Interviewer: The target is the cytoplasmic polyadenylation element-binding protein ZZ domain-containing protein of Gryllus longicercus.

Target sequence: MCWDSKVIPKSKKPLLTPINCAVQVIPWLLSDSNFIKSTSQNLDPQKTVFVGALHGMLNAEGLAKIMNDLFDGVVYAGIDTDKYKYPIGSGRVTFNNSRSYLRAVAAAFIEIKTMKFTKKVQVDPYLEDSLCSACNVQQGPYFCRELVCFRYYCHSCWHWHHSLDSMQSHKPMMRNAKGVGNSGSGSGGLMLVSNHSRSGN

Starting minibinder: GITIRIDKDGNIRIPLDEEEMSMSLDELIERIREGLYRFKKETGIITEEQIEQIVKQIYELLKEYKKKGAKELNFIVRLKNNNQ

Here is the predicted structure of the unmutated complex.
């Protein structure tokens, strides 16, 4: 799926952080890290995607517009920052409905093309601590993103549900352990999704 | 004061807090220029020409962001050599 600034009407204010010479200066406001469409709406983690490989010029309002133009229903976008409030190339987007959310997850990647950059951005489900969806007894740290599964499993239930050869290509995703992120790569079938309950700066 | 640092990726970071953003544009620009020349003397990684290019871009951005009422603002400066 591709978003192109030349085919989408421009907003009244810039969606990109300005640059204009060989030495590139990028401004970043604290408010560039968050965009909220409505302050009265609860943000549902189960309708939230993680986005990675973001260009450093893309602010939260720009991310929200792009994702809304492609999938509709965006109510929040956030850009992750380091401890000094500088963008680190990842973020989150929350939708107000499951259809938009599932369409975004199913896309898996989007290409953002502007006059200033082109970036392939990954789109993953935002993961939480959850019980195993099959047994409902044990913690289910392993998430299957395949739409035919799309649920959390404990180790035993993962193995049982994925024992058929047709299901063995499915790779488990886990939340990142503290501070040692696997950002968007398939590192042995594990994928980092940011911790929403502890996220902030 | 204005603390200018280089990050692990070789980018120069110039954070402006609410006190600095409350200064007049002309005063703030001169404080940033002074900080950049001090950074050049201490590190040697930027040239006088680069400082003036940085200041020119920051000046135009500060006009816009002060007009918007920004209370703090971070600048990230990418040098051409960092991009390979």
């Amino acid at each position: 799926m591709c978003w192109d600034s030349k085919v989408i009407p421009k907003s009244k204010k810039p969606l990109l952080t300005p640059i204009n010479c060989a030495v590139q200066v990028i401004p970043w406001l604290l408010s560039d890290s968050n965009f909220i469409k409505s302050t009265s709406q609860n943000l549902d983690p189960q309708k939230t995607v993680f986005v990675g490989a973001l260009h450093g010029m893309l602010n939260a309002e720009g991310l929200a517009k792009i994702m809304n133009d492609l999938f509709d229903g965006v109510v929040y976008a956030g850009i992750d920052t380091d401890k000094y409030k500088y963008p680190i190339g990842s973020g989150r987007v929350t939708f107000n409905n499951s259809r938009s959310y599932l369409r975004a997850v199913a896309a898996a990647f989007i290409e953002i093309k502007t006059m200033k950059f082109t970036k392939k951005v990954q789109v993953d489900p935002y993961l939480e601590d959850s019980l195993c969806s099959a047994c409902n007894v044990q913690q289910g740290p392993y998430f299957c993103r395949e739409l035919v599964c799309f649920r959390y499993y404990c180790h035993s239930c993962w193995h049982w549900h994925h024992s058929l050869d047709s299901m063995q290509s499915h790779k488990p995703m886990m939340r990142n352990a503290k501070g040692v992120g696997n950002s968007g790569s398939g590192s042995g079938g594990l994928m980092l999704v940011s911790n929403h309950s502890r996220s902030g700066n | 004061g204005i603390t200018i640092r280089i990050d692990k990726d070789g980018n120069i970071r110039i954070p402006l807090d609410e006190e600095e953003m409350s200064m007049s544009l002309d005063e703030l620009i001169e404080r940033i220029r002074e900080g950049l020349y001090r950074f050049k003397k201490e590190t040697g990684i930027i040239t006088e020409e680069q400082i003036e290019q940085i200041v020119k871009q920051i000046y135009e951005l500060l006009k816009e962001y002060k007009k918007k009422g920004a209370k703090e603002l971070n600048f990230i400066v990418r040098l051409k050599n960092n991009n390979q």

Designer: All structures and binding outcomes here are computer predictions, not measurements.

Interviewer: What's the verdict on Arg5Asp+Leu61His+Ile76Lys+Lys80Leu?

Designer: Favorable: stronger predicted binding, so this becomes the template for further mutations. Loop residue Leu80 gains a backbone hydrogen bond to target Ala22 and packs against target Ala22, Val23 and Gln24. Helical His61 adds a hydrogen bond to target Val25's backbone, which leucine's side chain cannot make. Lys76 loses contact with target Pro87, and Asp5 makes no lasting contact. The credit can't be divided.

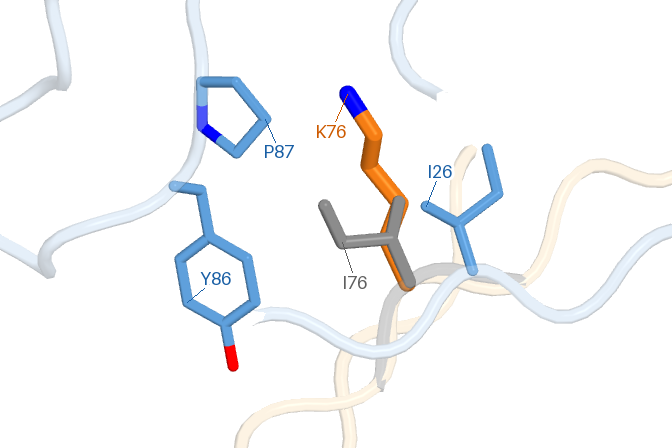
Ile76Lys near target Ile26, Tyr86 and Pro87, with the old side chain gray, the new one orange and target residues blue. Each close-up shows one of several predicted models, with close polar atoms joined by dashes; the text follows the consensus of the predictions, so the two can differ.

Interviewer: Does Arg13Tyr+Glu64Ile do anything to binding?

Designer: Yes, it is predicted to weaken it, and no reliable complex emerges. Tyrosine cannot keep Arg13's salt bridge to target Asp82, while Glu64 has no stable contact to lose. Either mutation could be responsible.

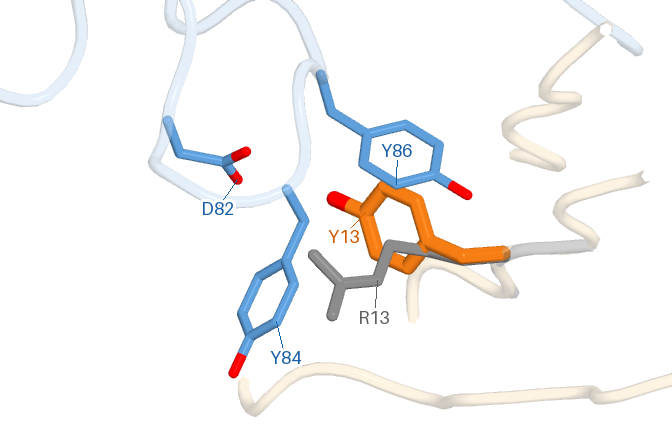
Arg13Tyr beside target Asp82, Tyr84 and Tyr86.

Interviewer: How does Gln57Met+Leu80Gln rank against the template?

Designer: Below it in predicted binding, with its placement uncertain. Methionine lacks the amide that lets helical Gln57 hydrogen-bond to the backbone of target Val23 and Val25. Glutamine at 80 may also suit target Ala22 and Val23 less than nonpolar leucine does.

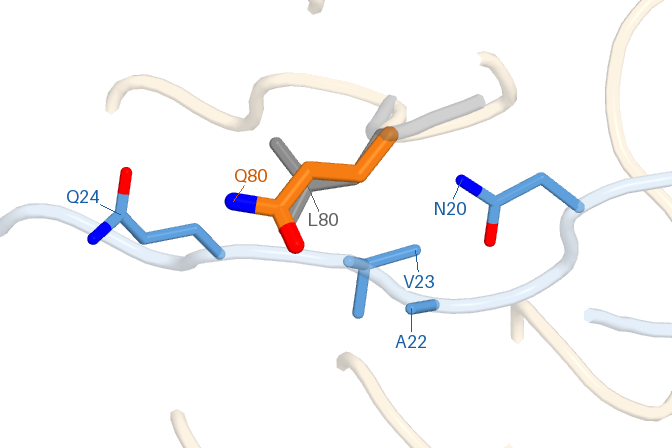
Leu80Gln with target Ala22, Val23 and Gln24.

Interviewer: Up, down or flat after Pro15Val+Glu48Ile+Gln53Trp+Tyr65Leu?

Designer: Predicted binding is sharply down, with no dependable binding geometry. In the template, Gln53 hydrogen-bonds to target Val23's backbone and Tyr65 rests on target Pro27 and Leu29. Bulky tryptophan and smaller leucine may spoil those helix contacts. Pro15 and Glu48 make little or no contact.

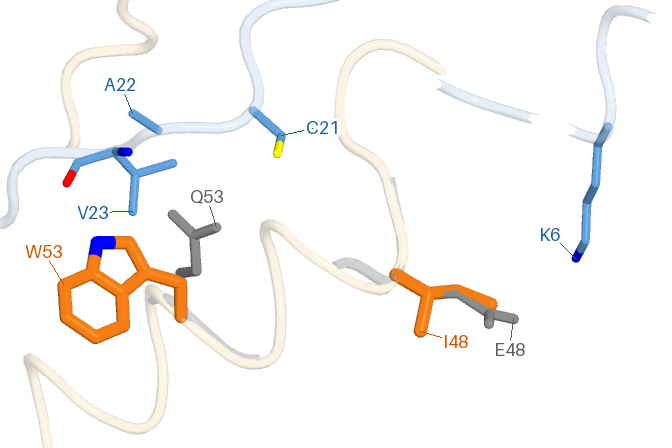
Gln53Trp and Glu48Ile near target Cys21, Ala22 and Val23.

Interviewer: Is Arg13Gly+Leu79Val+Leu80His+Asn82Tyr a stronger or weaker binder?

Designer: Weaker, by prediction, and it can't be placed with confidence. Glycine gives up Arg13's salt bridge and its packing on target Tyr86, and histidine replaces the well-packed Leu80. These are likelier causes than changes at the binder's peripheral Leu79 and Asn82.

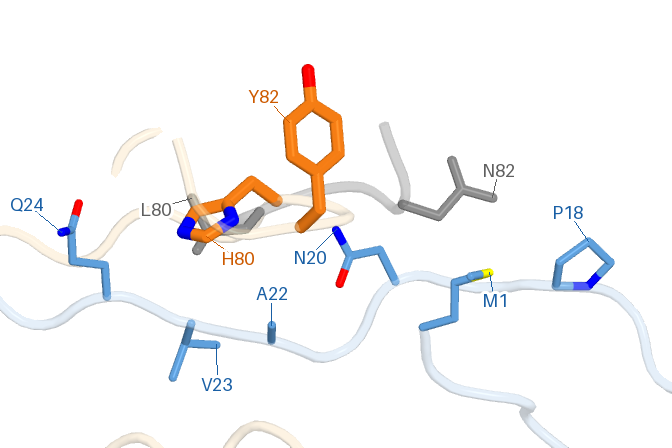
Leu80His and Asn82Tyr near target Asn20, Ala22, Val23 and Gln24.

Interviewer: Would Ile14Glu+Tyr65Ile+Leu73Ile+Phe75Leu lose grip on the target?

Designer: Yes, its predicted grip loosens greatly, leaving the arrangement unresolved. The binder's Tyr65, Leu73 and Phe75 together cover target Val25, Pro27 and Leu29, and losing two aromatic rings plausibly leaves gaps there. Glu14 also puts a charge at a formerly hydrophobic strand position.

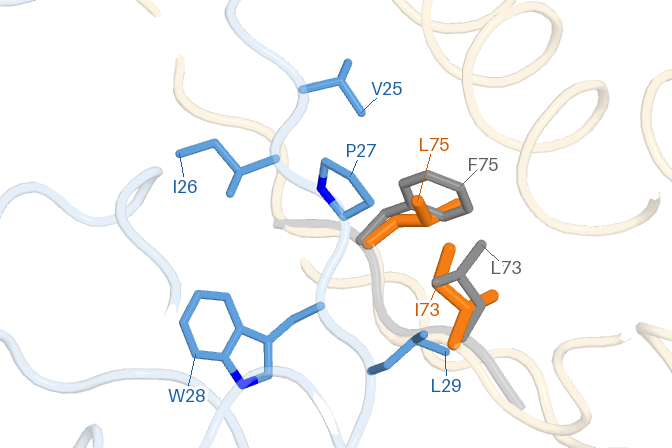
Phe75Leu and Leu73Ile along target Val25, Pro27 and Leu29.

Interviewer: What's the verdict on Pro15Val+Lys76Gln?

Designer: Unfavorable: weaker predicted binding, without a trustworthy structure. Lys76 pairs with target Ile26 through its backbone and lies against target Tyr86, which Pro15 only grazes. Glutamine could keep the pairing, but may suit that ring less than lysine's long, cationic side chain.

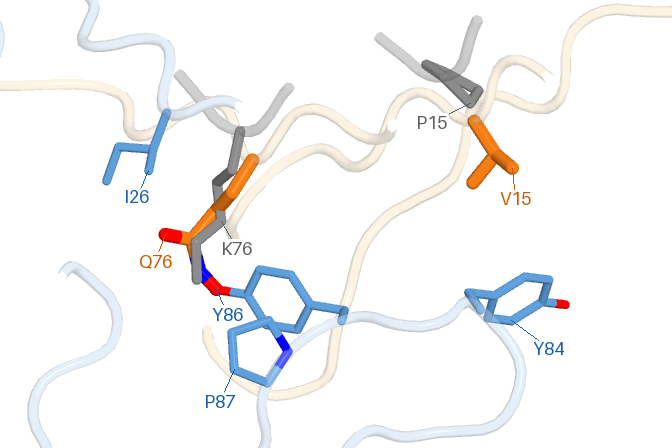
Lys76Gln and Pro15Val near target Ile26, Tyr84 and Tyr86.

Interviewer: Does Arg13Tyr+Asn74Val change binding?

Designer: Yes, the prediction strengthens greatly, giving a new template. Tyr13 trades the salt bridge for packing against target Tyr84 and Tyr86. Val74, a good strand former, keeps the backbone bond to target Trp28 and shifts its packing from target Tyr86 to Trp28 and Leu30. Binder Asp5 and Asp7 now meet target Tyr84, and Glu72 pairs with target Leu30, although Ile58 and His61 lose packing on target Val25. Arg13Tyr also appeared in a weaker candidate, so its partner mutation evidently matters.

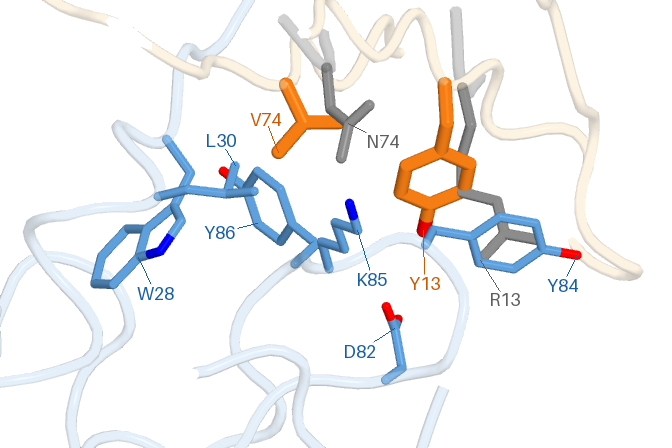
Asn74Val and Arg13Tyr among target Trp28, Leu30, Tyr84 and Tyr86.

Interviewer: Where does Tyr13Trp+Lys76Tyr rank?

Designer: Far below the template in predicted binding, with no convincing placement. Both binder positions touch target Tyr86, so enlarging them together may crowd that ring.

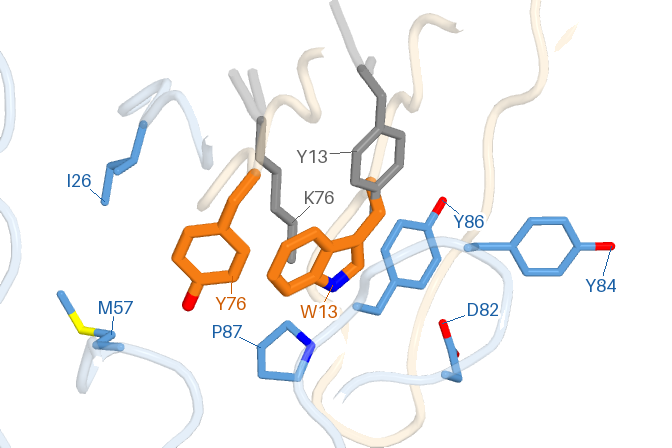
Lys76Tyr and Tyr13Trp around target Ile26, Tyr84 and Tyr86.

Interviewer: Up, down or flat with Ala70Val+Gln84Ile?

Designer: Essentially flat in the prediction, so the template stays. Loop residue Val70 reaches target Leu29 better than alanine does, but Val74's packing and His61's hydrogen bond are lost, perhaps offsetting that. Binder position 84 stays unengaged.

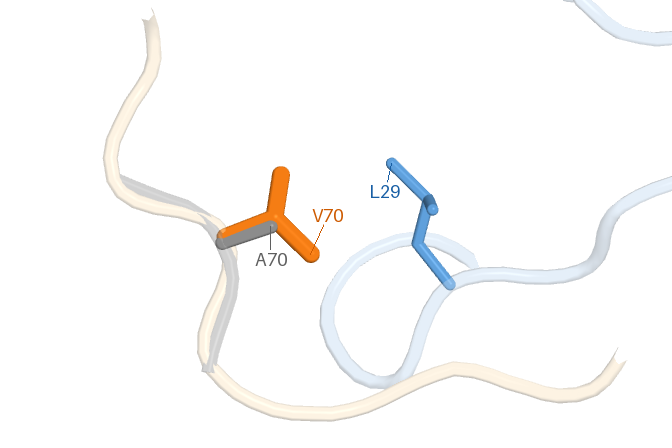
Ala70Val beside target Leu29.

Interviewer: Is Asp5Met+Leu73Phe stronger or weaker?

Designer: Much weaker, as modelled. Met5 still meets target Tyr84, and Phe73 adds target Pro27 to leucine's contacts with target Trp28 and Leu29. The contacts don't explain the drop; touching more residues need not mean fitting better.

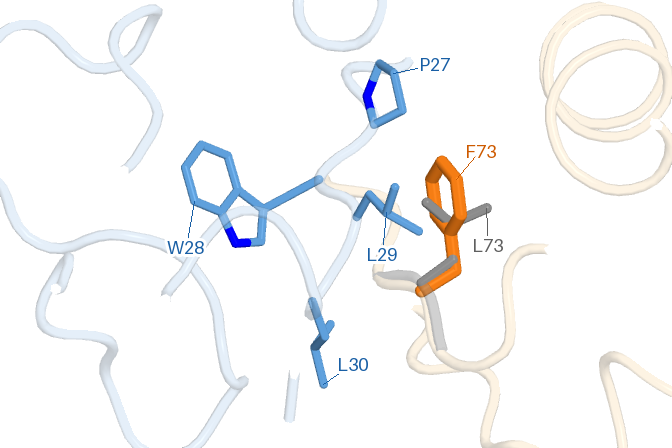
Leu73Phe against target Pro27, Trp28 and Leu29.

Interviewer: Would Thr47Met+Val74Pro loosen the grip?

Designer: Yes, severely by prediction, and the complex becomes uncertain. Proline has no backbone NH and fits poorly within a sheet, so it probably disrupts Val74's pairing with target Trp28. Loop residue Thr47 has no persistent contact.

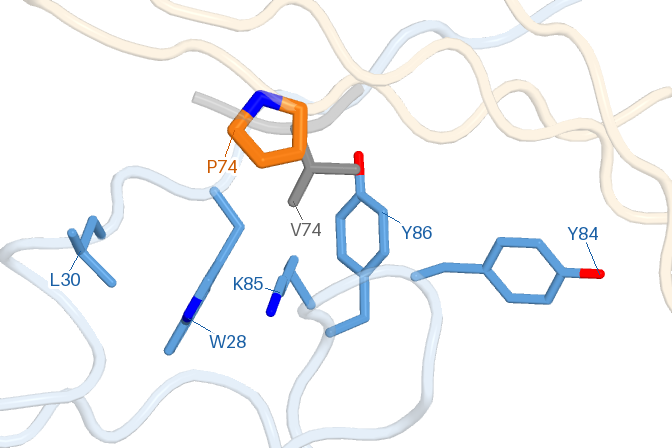
Val74Pro near target Trp28, Leu30 and Tyr86.

Interviewer: What's the verdict on Glu72Leu+Arg78Leu?

Designer: Very unfavorable: far weaker predicted binding, with the binder shifting position. Leu78 keeps its backbone bond to target Gln24 and packs on target Gln24 and Ile26, but loses arginine's additional hydrogen bond. Leu72 still touches target Leu30 but loses the backbone bond, possibly unfastening that end of the strand.

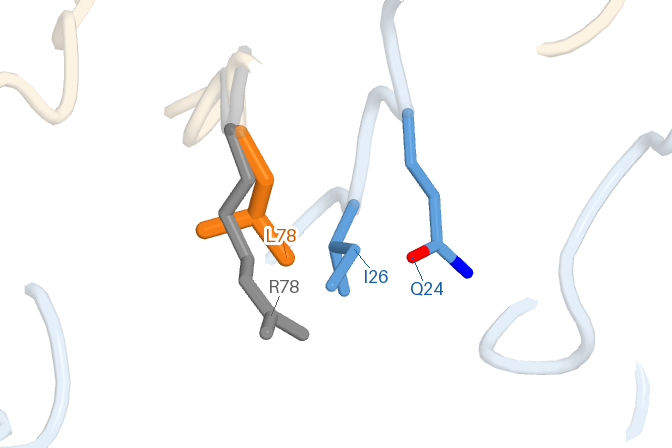
Arg78Leu beside target Gln24 and Ile26.

Interviewer: Does Glu49Leu+Glu72Ser do anything?

Designer: Yes, it weakens predicted binding. Ser72 keeps the backbone bond to target Leu30 but no longer packs against it, suggesting that side-chain length matters too. Leu49 loses the helix's faint contact with target Cys2 and Cys21.

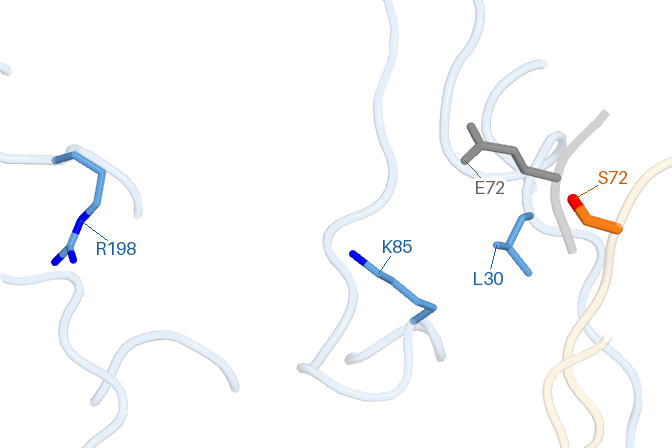
Glu72Ser near target Leu30 and Lys85.

Interviewer: How does Glu72Ile+Val74Ala rank?

Designer: Far below the template for predicted binding, and the binder moves. Ile72 abandons target Leu30 for target Pro27 and Leu29. Little Ala74 retains its backbone bond but packs on target Tyr86 instead of Trp28 and Leu30. Both holds on target Leu30 vanish, a plausible cause.

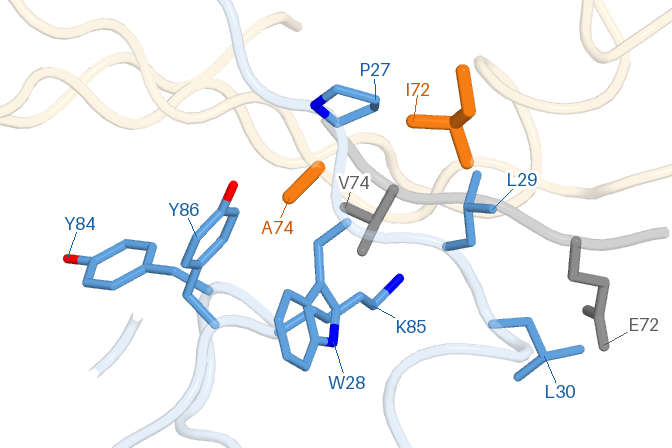
Val74Ala and Glu72Ile near target Pro27, Trp28, Leu29 and Leu30.

Interviewer: Up, down or flat after Ile54Met+Arg78Ile?

Designer: Up in the prediction, and this becomes the template. Flexible Met54 keeps the helix against target Val23, while Gln53 gains contact with target Ala22 and Ile58 regains target Val25. Ile78 keeps only the backbone bond to target Gln24, so arginine's extra bond appears dispensable. Isoleucine's preference for strands may help, but neither mutation is tested alone.

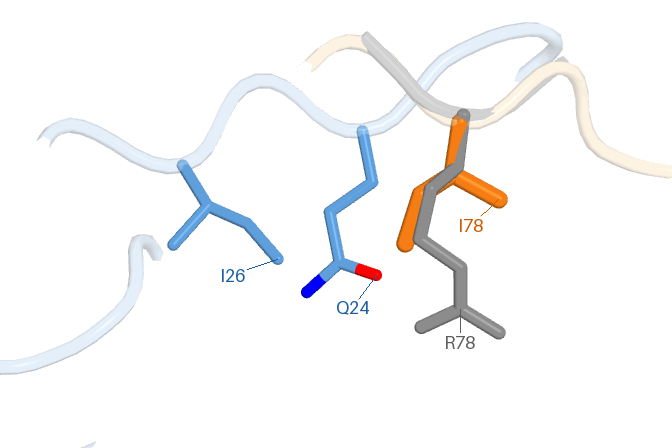
Arg78Ile beside target Gln24 and Ile26.

Interviewer: Is Asp5Ser+Asn81Gly stronger or weaker?

Designer: It is predicted to be weaker. Ser5 still touches target Tyr84, binder Ile6 even gains a backbone hydrogen bond there, and position 81 remains marginal. The contacts offer no clear reason, though glycine might make the loop beside Leu80 too flexible.

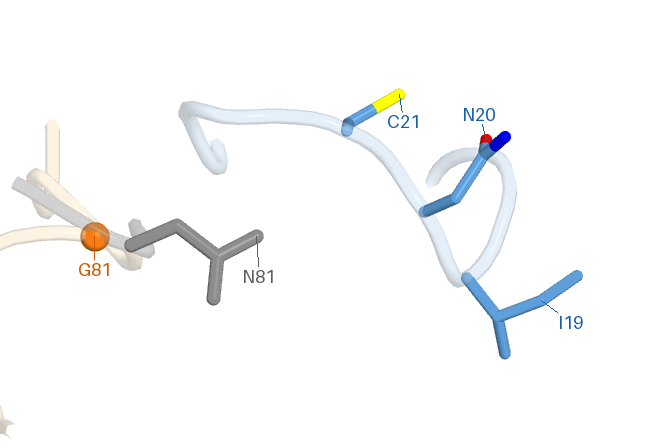
Asn81Gly near target Ile19, Asn20 and Cys21.

Interviewer: Would Asp9Asn+Pro15Leu lose grip?

Designer: No, its predicted grip tightens, making it the template. Neither position has a lasting target contact before or after, so any effect is probably indirect. Replacing proline may relax the binder's second strand, although both Pro15Val candidates fared worse. Binder Ile6 gains a backbone bond to target Tyr84, but that also appeared in the weaker Asp5Ser+Asn81Gly.

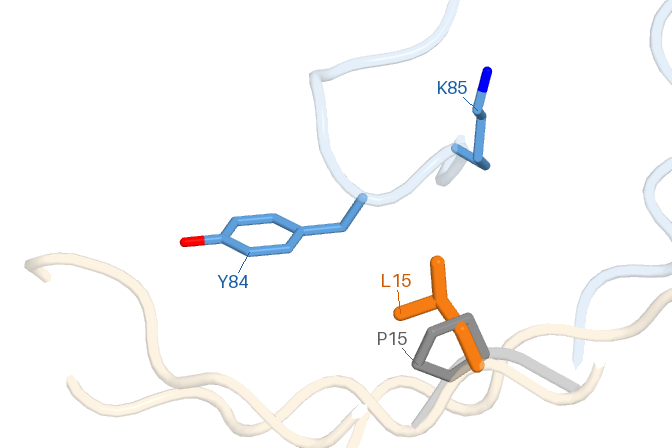
Pro15Leu near target Tyr84 and Lys85.

Interviewer: Which design is best overall?

Designer: That latest template, whose confidently modelled interface has far stronger predicted binding than the start.

Its sequence: GITIDIDKNGNIYILLDEEEMSMSLDELIERIREGLYRFKKETGIITEEQIEQMVKQIYEHLKEYKKKGAKELVFKVILLNNNQ

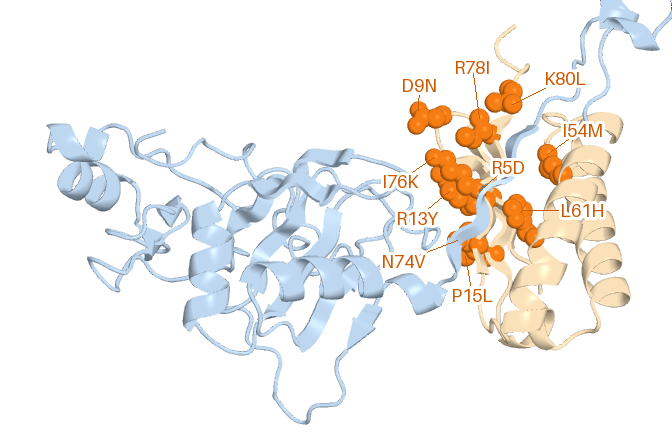
The whole final complex, with the target pale blue, the binder pale orange and side chains that differ from the start as orange spheres.

Interviewer: What does this target want from a binder?

Designer: The predictions favor extending its sheet, with binder positions 72, 74, 76, 78 and 80 making backbone bonds to target Leu30, Trp28, Ile26, Gln24 and Ala22. The preferred combination has glutamate at 72, strand-forming valine at 74 and isoleucine at 78, lysine at 76 and nonpolar leucine at 80.

They also favor covering target Val23, Val25, Pro27 and Leu29 with hydrophobic Met54, Ile58, Leu73 and Val77 and aromatic Tyr65 and Phe75, while polar Gln57 and His61 bond to the target's backbone. Binder Tyr13, in company with Val74, suits target Tyr84 and Tyr86, with Asp5 and Asp7 alongside.

Since every candidate combines mutations, the cautions are inferences: avoid proline in the pairing strand, smaller residues at 65 and 75, extra bulk at 13, 73 and 76, and changes that loosen the hold on target Leu30.